LSm5 and an Antibody Fv: One Interface, Edit by Edit

The surface that this binder covers on its target is built mostly from strands, with the end of a helix and a few loops at its edges. Greasy side chains lie there among acidic and basic ones, so both shape and charge matter. The target is the U6 snRNA-associated Sm-like protein LSm5 from flowering plants, a member of the family whose ring-shaped assemblies bind U6 snRNA. The binder is an antibody Fv, with chains VH and VL. Every structure and every binding outcome described here is computed; nothing has been measured. Residues are counted straight along each chain, not by an antibody numbering scheme.

Target, LSm5: MSHNPSQLLPAELIDRCIGSKIWVIMKGDKELVGTLKGFDVYVNMVLEDVTEYEITAEGRRITKLDQILLNGNNIAILVPGGSPDPE
Starting binder: VH: QVQLVQSGAEVKKPGASVKVSCKASGYTFERSMLHWVRQAPGQGLEWMGRINTRSGDTKYAPRLQDRVTMTRDTSTSTVYMELSSLRSEDTAVYYCASGSILDDYWGQGTTVTVSS VL: DVVMTQSPLSLPVTLGQPASISCKSSQSLVNSFGQTALNWFQQRPGQSPRRLIYQGSNRDPGVPDRFSGSGSGTDFTLKISRVEAEDVGVYYCLQTLQLPRLFGQGTRLEIK

The two are predicted to dock like this:
Amino acid sequence: MSHNPSQLLPAELIDRCIGSKIWVIMKGDKELVGTLKGFDVYVNMVLEDVTEYEITAEGRRITKLDQILLNGNNIAILVPGGSPDPE
Amino acid sequence: QVQLVQSGAEVKKPGASVKVSCKASGYTFERSMLHWVRQAPGQGLEWMGRINTRSGDTKYAPRLQDRVTMTRDTSTSTVYMELSSLRSEDTAVYYCASGSILDDYWGQGTTVTVSS
Amino acid sequence: DVVMTQSPLSLPVTLGQPASISCKSSQSLVNSFGQTALNWFQQRPGQSPRRLIYQGSNRDPGVPDRFSGSGSGTDFTLKISRVEAEDVGVYYCLQTLQLPRLFGQGTRLEIK
Repeated sequence: MSHNPSQLLPAELIDRCIGSKIWVIMKGDKELVGTLKGFDVYVNMVLEDVTEYEITAEGRRITKLDQILLNGNNIAILVPGGSPDPE
Repeated sequence: QVQLVQSGAEVKKPGASVKVSCKASGYTFERSMLHWVRQAPGQGLEWMGRINTRSGDTKYAPRLQDRVTMTRDTSTSTVYMELSSLRSEDTAVYYCASGSILDDYWGQGTTVTVSS
Repeated sequence: DVVMTQSPLSLPVTLGQPASISCKSSQSLVNSFGQTALNWFQQRPGQSPRRLIYQGSNRDPGVPDRFSGSGSGTDFTLKISRVEAEDVGVYYCLQTLQLPRLFGQGTRLEIK
């Protein structure tokens, strides 16, 4: 795959996050923070050590998950190194 | 190609500590999460914990958390698992593994024997 | 903790016959994305474990198609459609929904 050497492709930016925490804002009411393990050309992702944040009628629900596979179609925003909570 | 190569067999007395190493080659070490799993003779598999090789963050099995320490050395692409206050029940084969949806790599195992 | 219970613990099988191994979890292994956090492993005598099935039903590369995983929620099955001599070993299920990861007790498959 060729590109202008002075440009970073989005996949190169995501690749730099492998092994690091990434904040994923999903379409809908879910957000995730997890360690990025890998991704494909469709930006399907494997995350590990995941914290899931979901807004419900009863407030924010937090769930810990070991590993997940995210469908790239359901991702709205990727935030390298970010988190909803600063801690 | 990816390899996880572990240190050799150990014989220890009760009350001592053991430190097992796992050297990774064939992929970027700082992109991985490594798990430790042990197996007592004739018994099943027991997950001990995992370490994020990039950040150094660890999570341990609750049954072992007061006796196990996992560390890594990025300059040698090596993770370590140290188990203290050894008991005869800690006699087992100790494995490091990738533990990822994406891949399935296991070290060859390290036999640790705890006997008086 | 999500505890895994495996049955049978010992499974003698005639060559060429089917085998079936059950695994039950203490809670649903389906996450909020509809994925099943259940893997199956094979450990041949004297070897490290090898993953056969991930996410309930997906075979790893190089795993023969006589191995299949199925199940839902809390009840899971590994099937071998025709047992071969190389299938001798211990089979483990593993939940990867949450930490700590917990294996089933293992099922020893032997040729009778």

In the starting model, three arginines pair with target acids: VH R31 with D15, VH R50 with D49, and VL R101 with D66. VH M33 rests against T35 and E48, while VH I101 and L102 cover a patch that includes V46 and I68. VL F33 fills a pocket lined by K30, L32, I68 and L70. Each trial below edits the running best, which at first is this starting binder.

1. Problem: What happens when three CDR-L3 residues change together, VL T96->R, L97->E and R101->N? Solution: Predicted binding is weaker, and the running best stays as it is. Before the edits, T96 only grazes the target's D66 and Q67, L97 pairs backbone to backbone with D66, and R101 forms a salt bridge with D66. The model finds no reliable placement for the edited binder, so no new contacts can be read. Uncharged N101 cannot replace that salt bridge, a likely part of the loss, though the three edits are not separated.

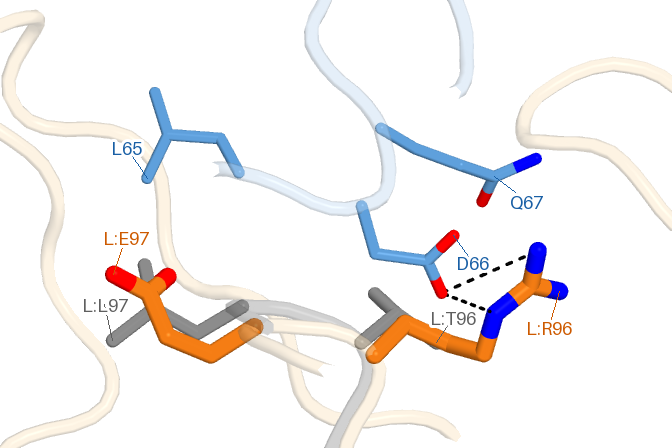
Close-up of VL L97->E and T96->R near target residues L65, D66 and Q67, with the old side chains in gray, the new ones in orange and the target's in blue. These views use one predicted model apiece and draw its polar contacts as dashes; a bond that most other predictions lack is treated as absent in the text.

2. Problem: How does the binder respond to VH R31->Y in CDR-H1 along with G99->A and S100->L in CDR-H3? Solution: It is predicted to bind much more weakly, so the edits are dropped. R31 had paired with the target's D15 and lain against I18, the backbone of G99 had hydrogen-bonded to Q67, and S100 had sat lightly near K37, E48 and Q67. None of these can be traced in the variant, whose position is uncertain. Tyrosine has no positive charge to offer D15, which may explain some of the drop.

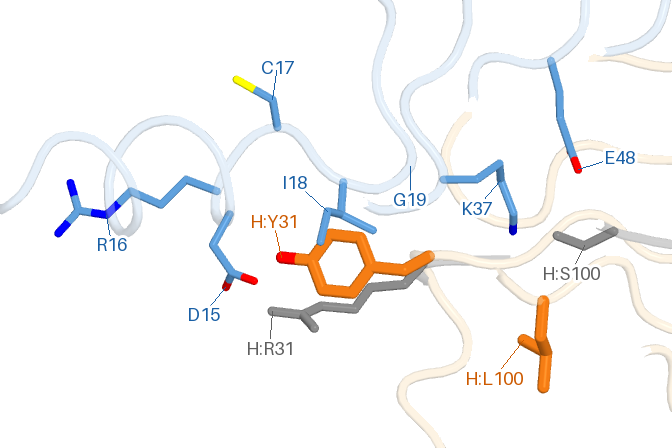
Close-up of VH R31->Y and S100->L, laid onto the earlier design's pose, near target residues including D15, I18, K37 and E48.

3. Problem: Can a greasy side chain stand in for the arginine in CDR-H2, VH R50->L? Solution: Predicted affinity is far lower, and R50 stays. This edit is made alone, so the loss belongs to it. R50 forms a salt bridge with the target's D49; leucine is uncharged and cannot, which is the probable reason. The model gives no dependable pose for the variant.

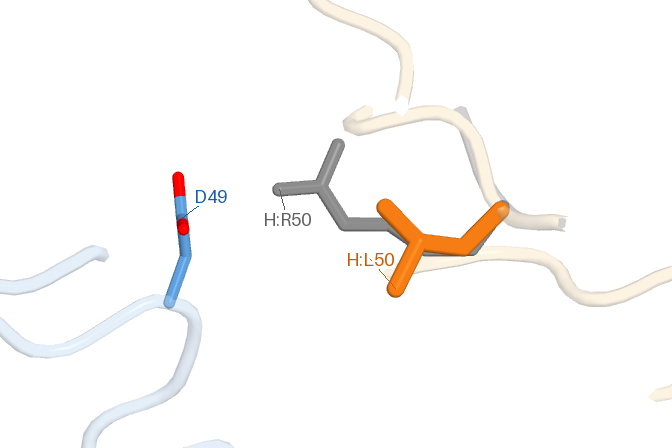
Close-up of VH R50->L, laid onto the earlier design's pose, beside target residue D49.

4. Problem: What do VH M33->F in CDR-H1, R54->K in CDR-H2 and G99->N in CDR-H3 do as a set? Solution: Predicted affinity is higher, and all three edits pass into the running best. F33 keeps M33's contacts with the target's T35 and E48 and adds D49. K54 still hydrogen-bonds to S20 and to the backbone of R16 and I18, and still lies against G19, though no longer against S20. N99 gives up the backbone hydrogen bond to Q67 and only brushes E48, while the unedited VH I101 now also reaches L69. The broad aromatic ring of F33 may help, but the trial does not show which edit matters.

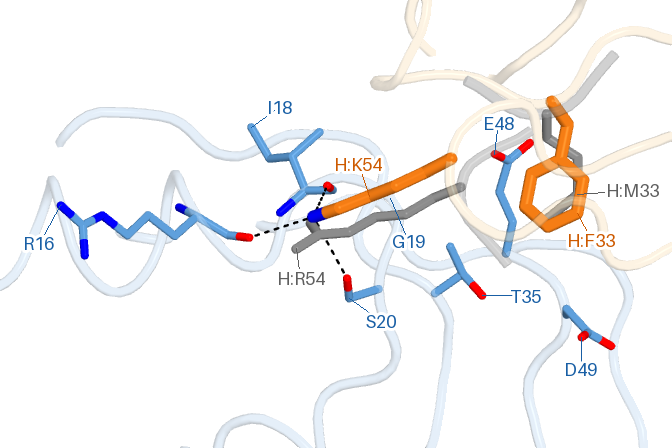
Close-up of VH R54->K and M33->F near target residues R16, I18, G19, S20, T35, E48 and D49.

5. Problem: Does CDR-L3 accept a long, positively charged side chain at VL L97->R? Solution: No, predicted binding is much weaker, and L97 is retained. The edit stands alone, so the penalty is its own. L97's listed contact is a backbone-to-backbone hydrogen bond with the target's D66, and the variant settles into no trustworthy pose. Because that bond does not depend on the side chain, the contacts do not explain the size of the loss.

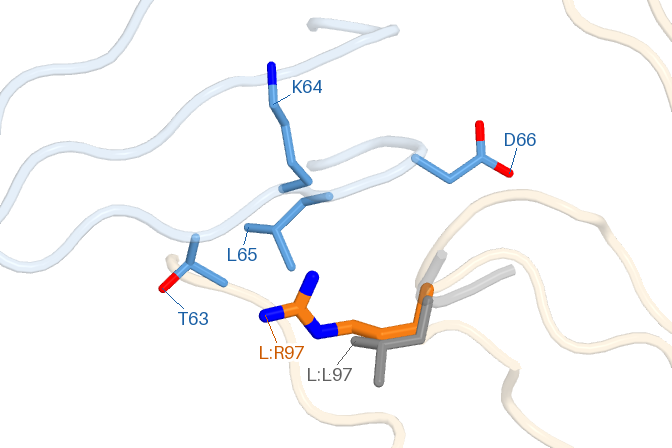
Close-up of VL L97->R, laid onto the earlier design's pose, near target residues T63, K64, L65 and D66.

6. Problem: What follows from VH F33->W in CDR-H1, VL S32->K in CDR-L1 and VL R101->L in CDR-L3? Solution: The trio is predicted to bind far more weakly, and the running best is unchanged. VH F33 had covered the target's T35, E48 and D49; VL S32 had hydrogen-bonded to K30 and E52; VL R101 had held D66 through a salt bridge. The variant's placement is too uncertain to show what replaces them. Leucine cannot pair with D66, a plausible cost, but tryptophan and lysine are not judged separately.

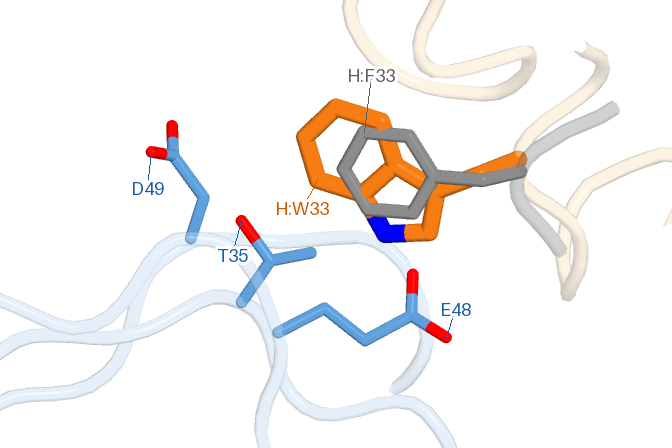
Close-up of VH F33->W near target residues T35, E48 and D49.

7. Problem: Is a shorter amide side chain useful in CDR-L1, VL Q35->N? Solution: With this single edit, predicted binding is stronger, and N35 joins the running best. Like Q35, it touches the target's L69 and hydrogen-bonds to that residue's backbone, and it now also meets I68. Elsewhere, VH K59 gains a salt bridge with D49, VL N31 rests on L65, and VL F33 trades contact with K30 for contact with E52. The shorter side chain perhaps fits better here while keeping its polar group.

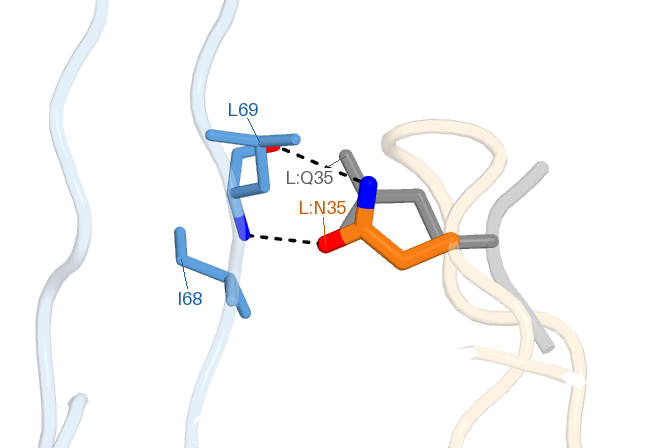
Close-up of VL Q35->N near target residues I68 and L69.

8. Problem: How do VH F33->I in CDR-H1, K54->G in CDR-H2 and N99->R in CDR-H3 fare together? Solution: Predicted affinity falls steeply, and none of them is kept. F33 had covered the target's T35 and E48, K54 had hydrogen-bonded to S20 and to the backbone of R16 and I18, and N99 had made only slight contact with E48 and Q67. No clear pose emerges for the variant. Glycine has no side chain with which to make K54's hydrogen bonds, a likely share of the damage.

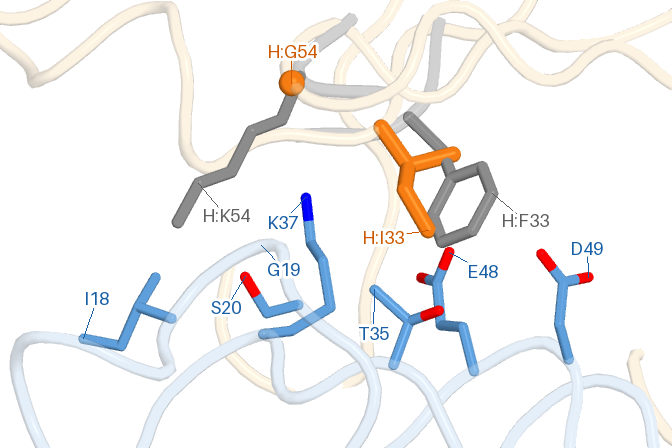
Close-up of VH F33->I and K54->G near target residues including G19, S20, T35, E48 and D49.

9. Problem: What is the effect of VH F33->K in CDR-H1, I101->V and L102->V in CDR-H3, and VL N31->I in CDR-L1? Solution: The four-edit variant is predicted to bind much more weakly and is set aside. I101 had covered the target's V46, Q67, I68 and L69, L102 had lain on K37 and V46, F33 on T35 and E48, and VL N31 on L65. The model cannot place the new version with confidence. Valine is smaller than isoleucine or leucine and probably covers less of the greasy patch, but the blame cannot be divided.

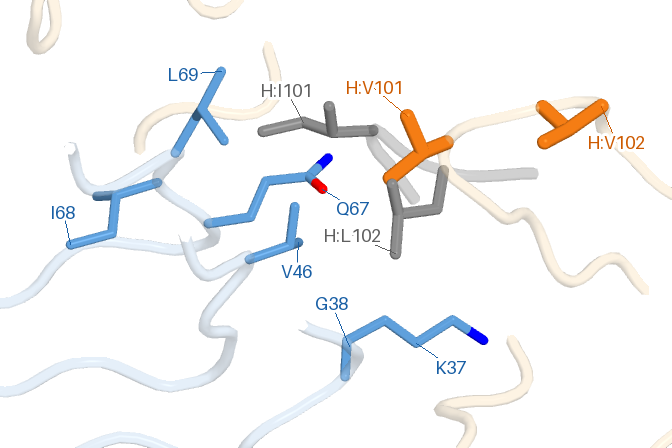
Close-up of VH I101->V and L102->V, laid onto the earlier design's pose, near target residues K37, G38, V46, Q67, I68 and L69.

10. Problem: Can the two CDR3 loops take VH S100->K and L102->E with VL Q98->L and R101->L? Solution: Predicted binding is far weaker, and the running best carries on untouched. S100 had rested on the target's K37, L102 on K37 and V46, and R101 had paired with D66, while Q98 made only passing contact with K64 and D66. The altered binder has no well-defined pose. K100 would bring a second positive charge near K37, so repulsion is one possible cause among several.

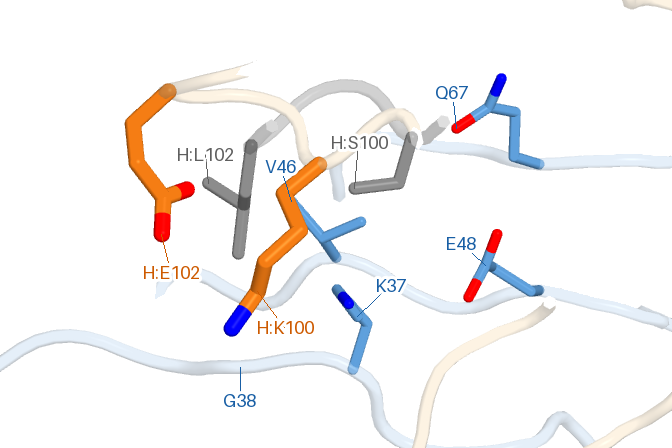
Close-up of VH S100->K and L102->E, laid onto the earlier design's pose, near target residues K37, G38, V46, E48 and Q67.

11. Problem: What if VH F33->R in CDR-H1 is combined with VL N31->Y and S32->R in CDR-L1? Solution: Predicted affinity is much lower, and all three are left out. VH F33 had lain over the target's T35 and E48, VL N31 against L65, and VL S32 had hydrogen-bonded to K30 and E52. What the new side chains touch is unknown, since the pose is unreliable. Arginine lacks phenylalanine's aromatic ring, which may matter at VH 33 even with acidic neighbors, but the edits are not isolated.

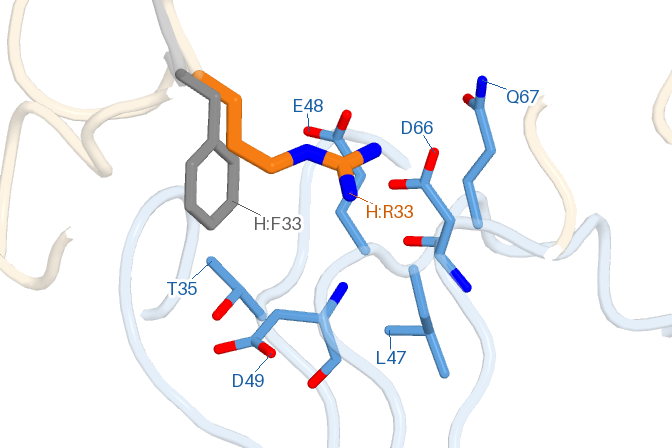
Close-up of VH F33->R, laid onto the earlier design's pose, near target residues including T35, E48 and D49.

12. Problem: What do VH L34->M in CDR-H1, VH S98->I in CDR-H3, and VL L97->F and L99->Y in CDR-L3 bring as a group? Solution: The group is predicted to bind more tightly, and all four edits enter the running best. F97 keeps L97's contact with the target's L65 and its backbone pairing with D66, and Y99 stays against D66 as L99 did. M34, like L34, has no steady contact, and I98 stays only lightly near K37. VH S32 gains a hydrogen bond to K37 and VH F33 regains D49, but VH K54 loses the backbone of R16, VH K59 loses D49, and VL S32 loses its backbone bond to K30. This mixed exchange does not explain the gain.

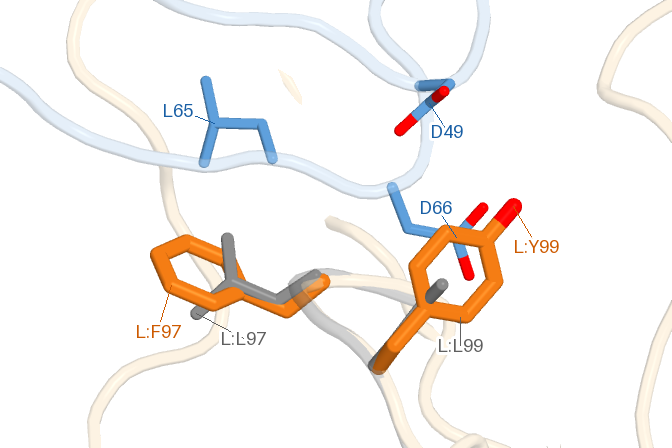
Close-up of VL L97->F and L99->Y near target residues D49, L65 and D66.

13. Problem: Do VH R31->Y and S32->G in CDR-H1 work alongside VL F97->Y and R101->L in CDR-L3? Solution: They do not; predicted binding is far weaker, and the running best holds. R31 had paired with the target's D15 and touched I18, S32 had hydrogen-bonded to K37, F97 had covered L65, and R101 had both touched D66 and formed a salt bridge with it. The variant has no dependable pose. Two arginines that pair with acids are replaced by uncharged residues, a likely source of loss, though the effect of F97->Y stays hidden.

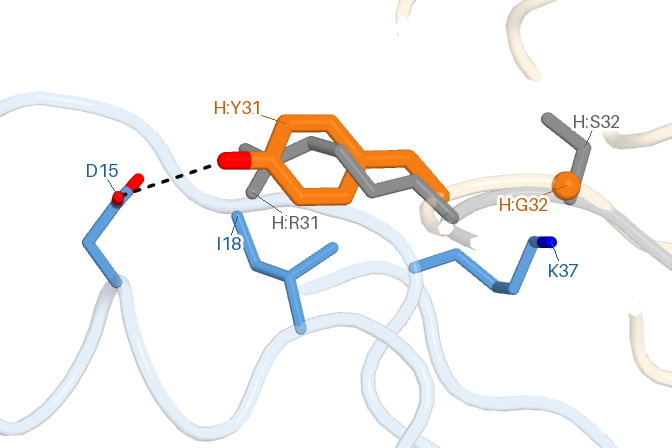
Close-up of VH R31->Y and S32->G near target residues D15, I18 and K37.

14. Problem: Tested by itself, what does VH F33->I do in CDR-H1? Solution: Predicted affinity is lower, and F33 remains. I33 still touches the target's E48 but loses T35 and D49. VL Y99 gains hydrogen bonds to D49 and D66, yet these do not make up the difference. Isoleucine is smaller and has no aromatic ring, so it probably covers this spot less well.

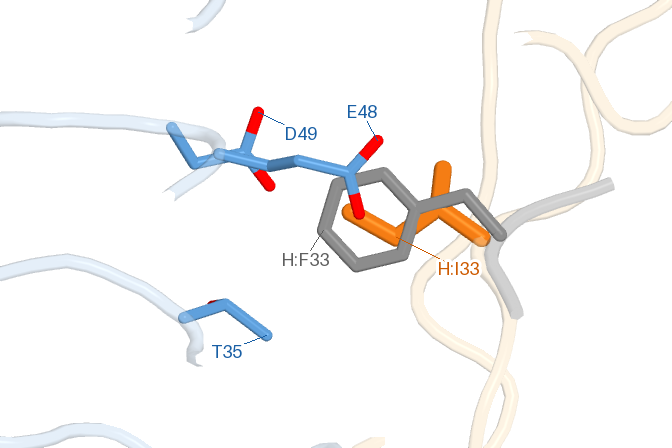
Close-up of VH F33->I near target residues T35, E48 and D49.

15. Problem: Now that position 97 of CDR-L3 holds phenylalanine, how does VL F97->R behave? Solution: It is predicted to bind much more weakly, and F97 stays. R97 keeps the contact with the target's L65 and the backbone pairing with D66; the backbone of VH R31 even gains a hydrogen bond to K37, and VL F33 gains contact with L65. The contact list therefore does not account for the loss. A charged side chain may simply suit greasy L65 less well than an aromatic one.

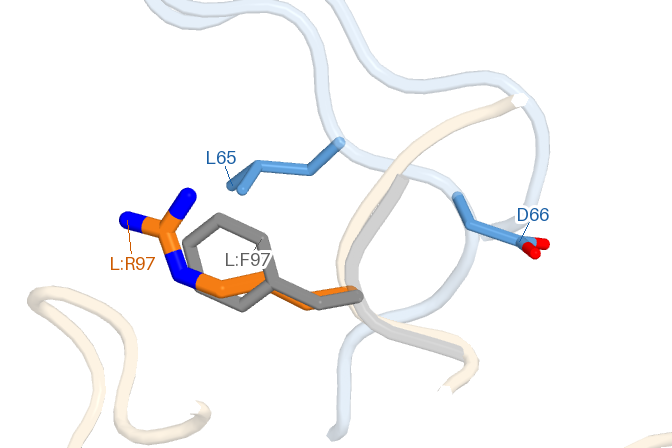
Close-up of VL F97->R near target residues L65 and D66.

The overall best is the design left by trial 12, predicted to bind far more tightly than the starting binder. It carries VH M33->F, L34->M, R54->K, S98->I and G99->N, with VL Q35->N, L97->F and L99->Y.

Final binder: VH: QVQLVQSGAEVKKPGASVKVSCKASGYTFERSFMHWVRQAPGQGLEWMGRINTKSGDTKYAPRLQDRVTMTRDTSTSTVYMELSSLRSEDTAVYYCAINSILDDYWGQGTTVTVSS VL: DVVMTQSPLSLPVTLGQPASISCKSSQSLVNSFGNTALNWFQQRPGQSPRRLIYQGSNRDPGVPDRFSGSGSGTDFTLKISRVEAEDVGVYYCLQTFQYPRLFGQGTRLEIK

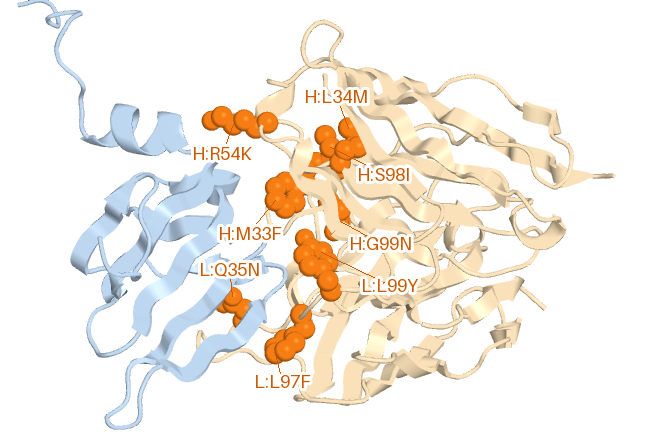
The whole final complex, with the target in pale blue, the binder in pale orange, and the side chains that differ from the start as orange spheres.

What does this target want from a binder? The predictions favor positive charge opposite its acids. The clearest case is VH R50 facing D49, where leucine alone costs a great deal. VH R31 facing D15 and VL R101 facing D66 look similar, but their replacements were only tried within larger sets.

At VH 33 the predictions favor phenylalanine over T35, E48 and D49. Isoleucine alone is worse, while tryptophan, lysine and arginine appear only in losing combinations. At VL 97, beside L65 and D66, a greasy residue is favored: arginine loses heavily on its own against both leucine and phenylalanine. At VL 35, asparagine is preferred to glutamine, reaching I68 and L69.

Other advice is more tentative. VH 54 seems to want a long side chain that can hydrogen-bond near G19 and S20, and VH I101 and L102 seem best left large and greasy over V46 and its neighbors. Small polar serines at VH 100 and VL 32 sit near lysines, and every set that replaced them lost. VL F33 fills its pocket throughout but was never varied. The remaining gains came in groups, so M34, I98, N99, F97 and Y99 cannot be credited one by one. Above all, avoid removing the charges that face D15, D49 and D66, and avoid placing arginine at VL 97.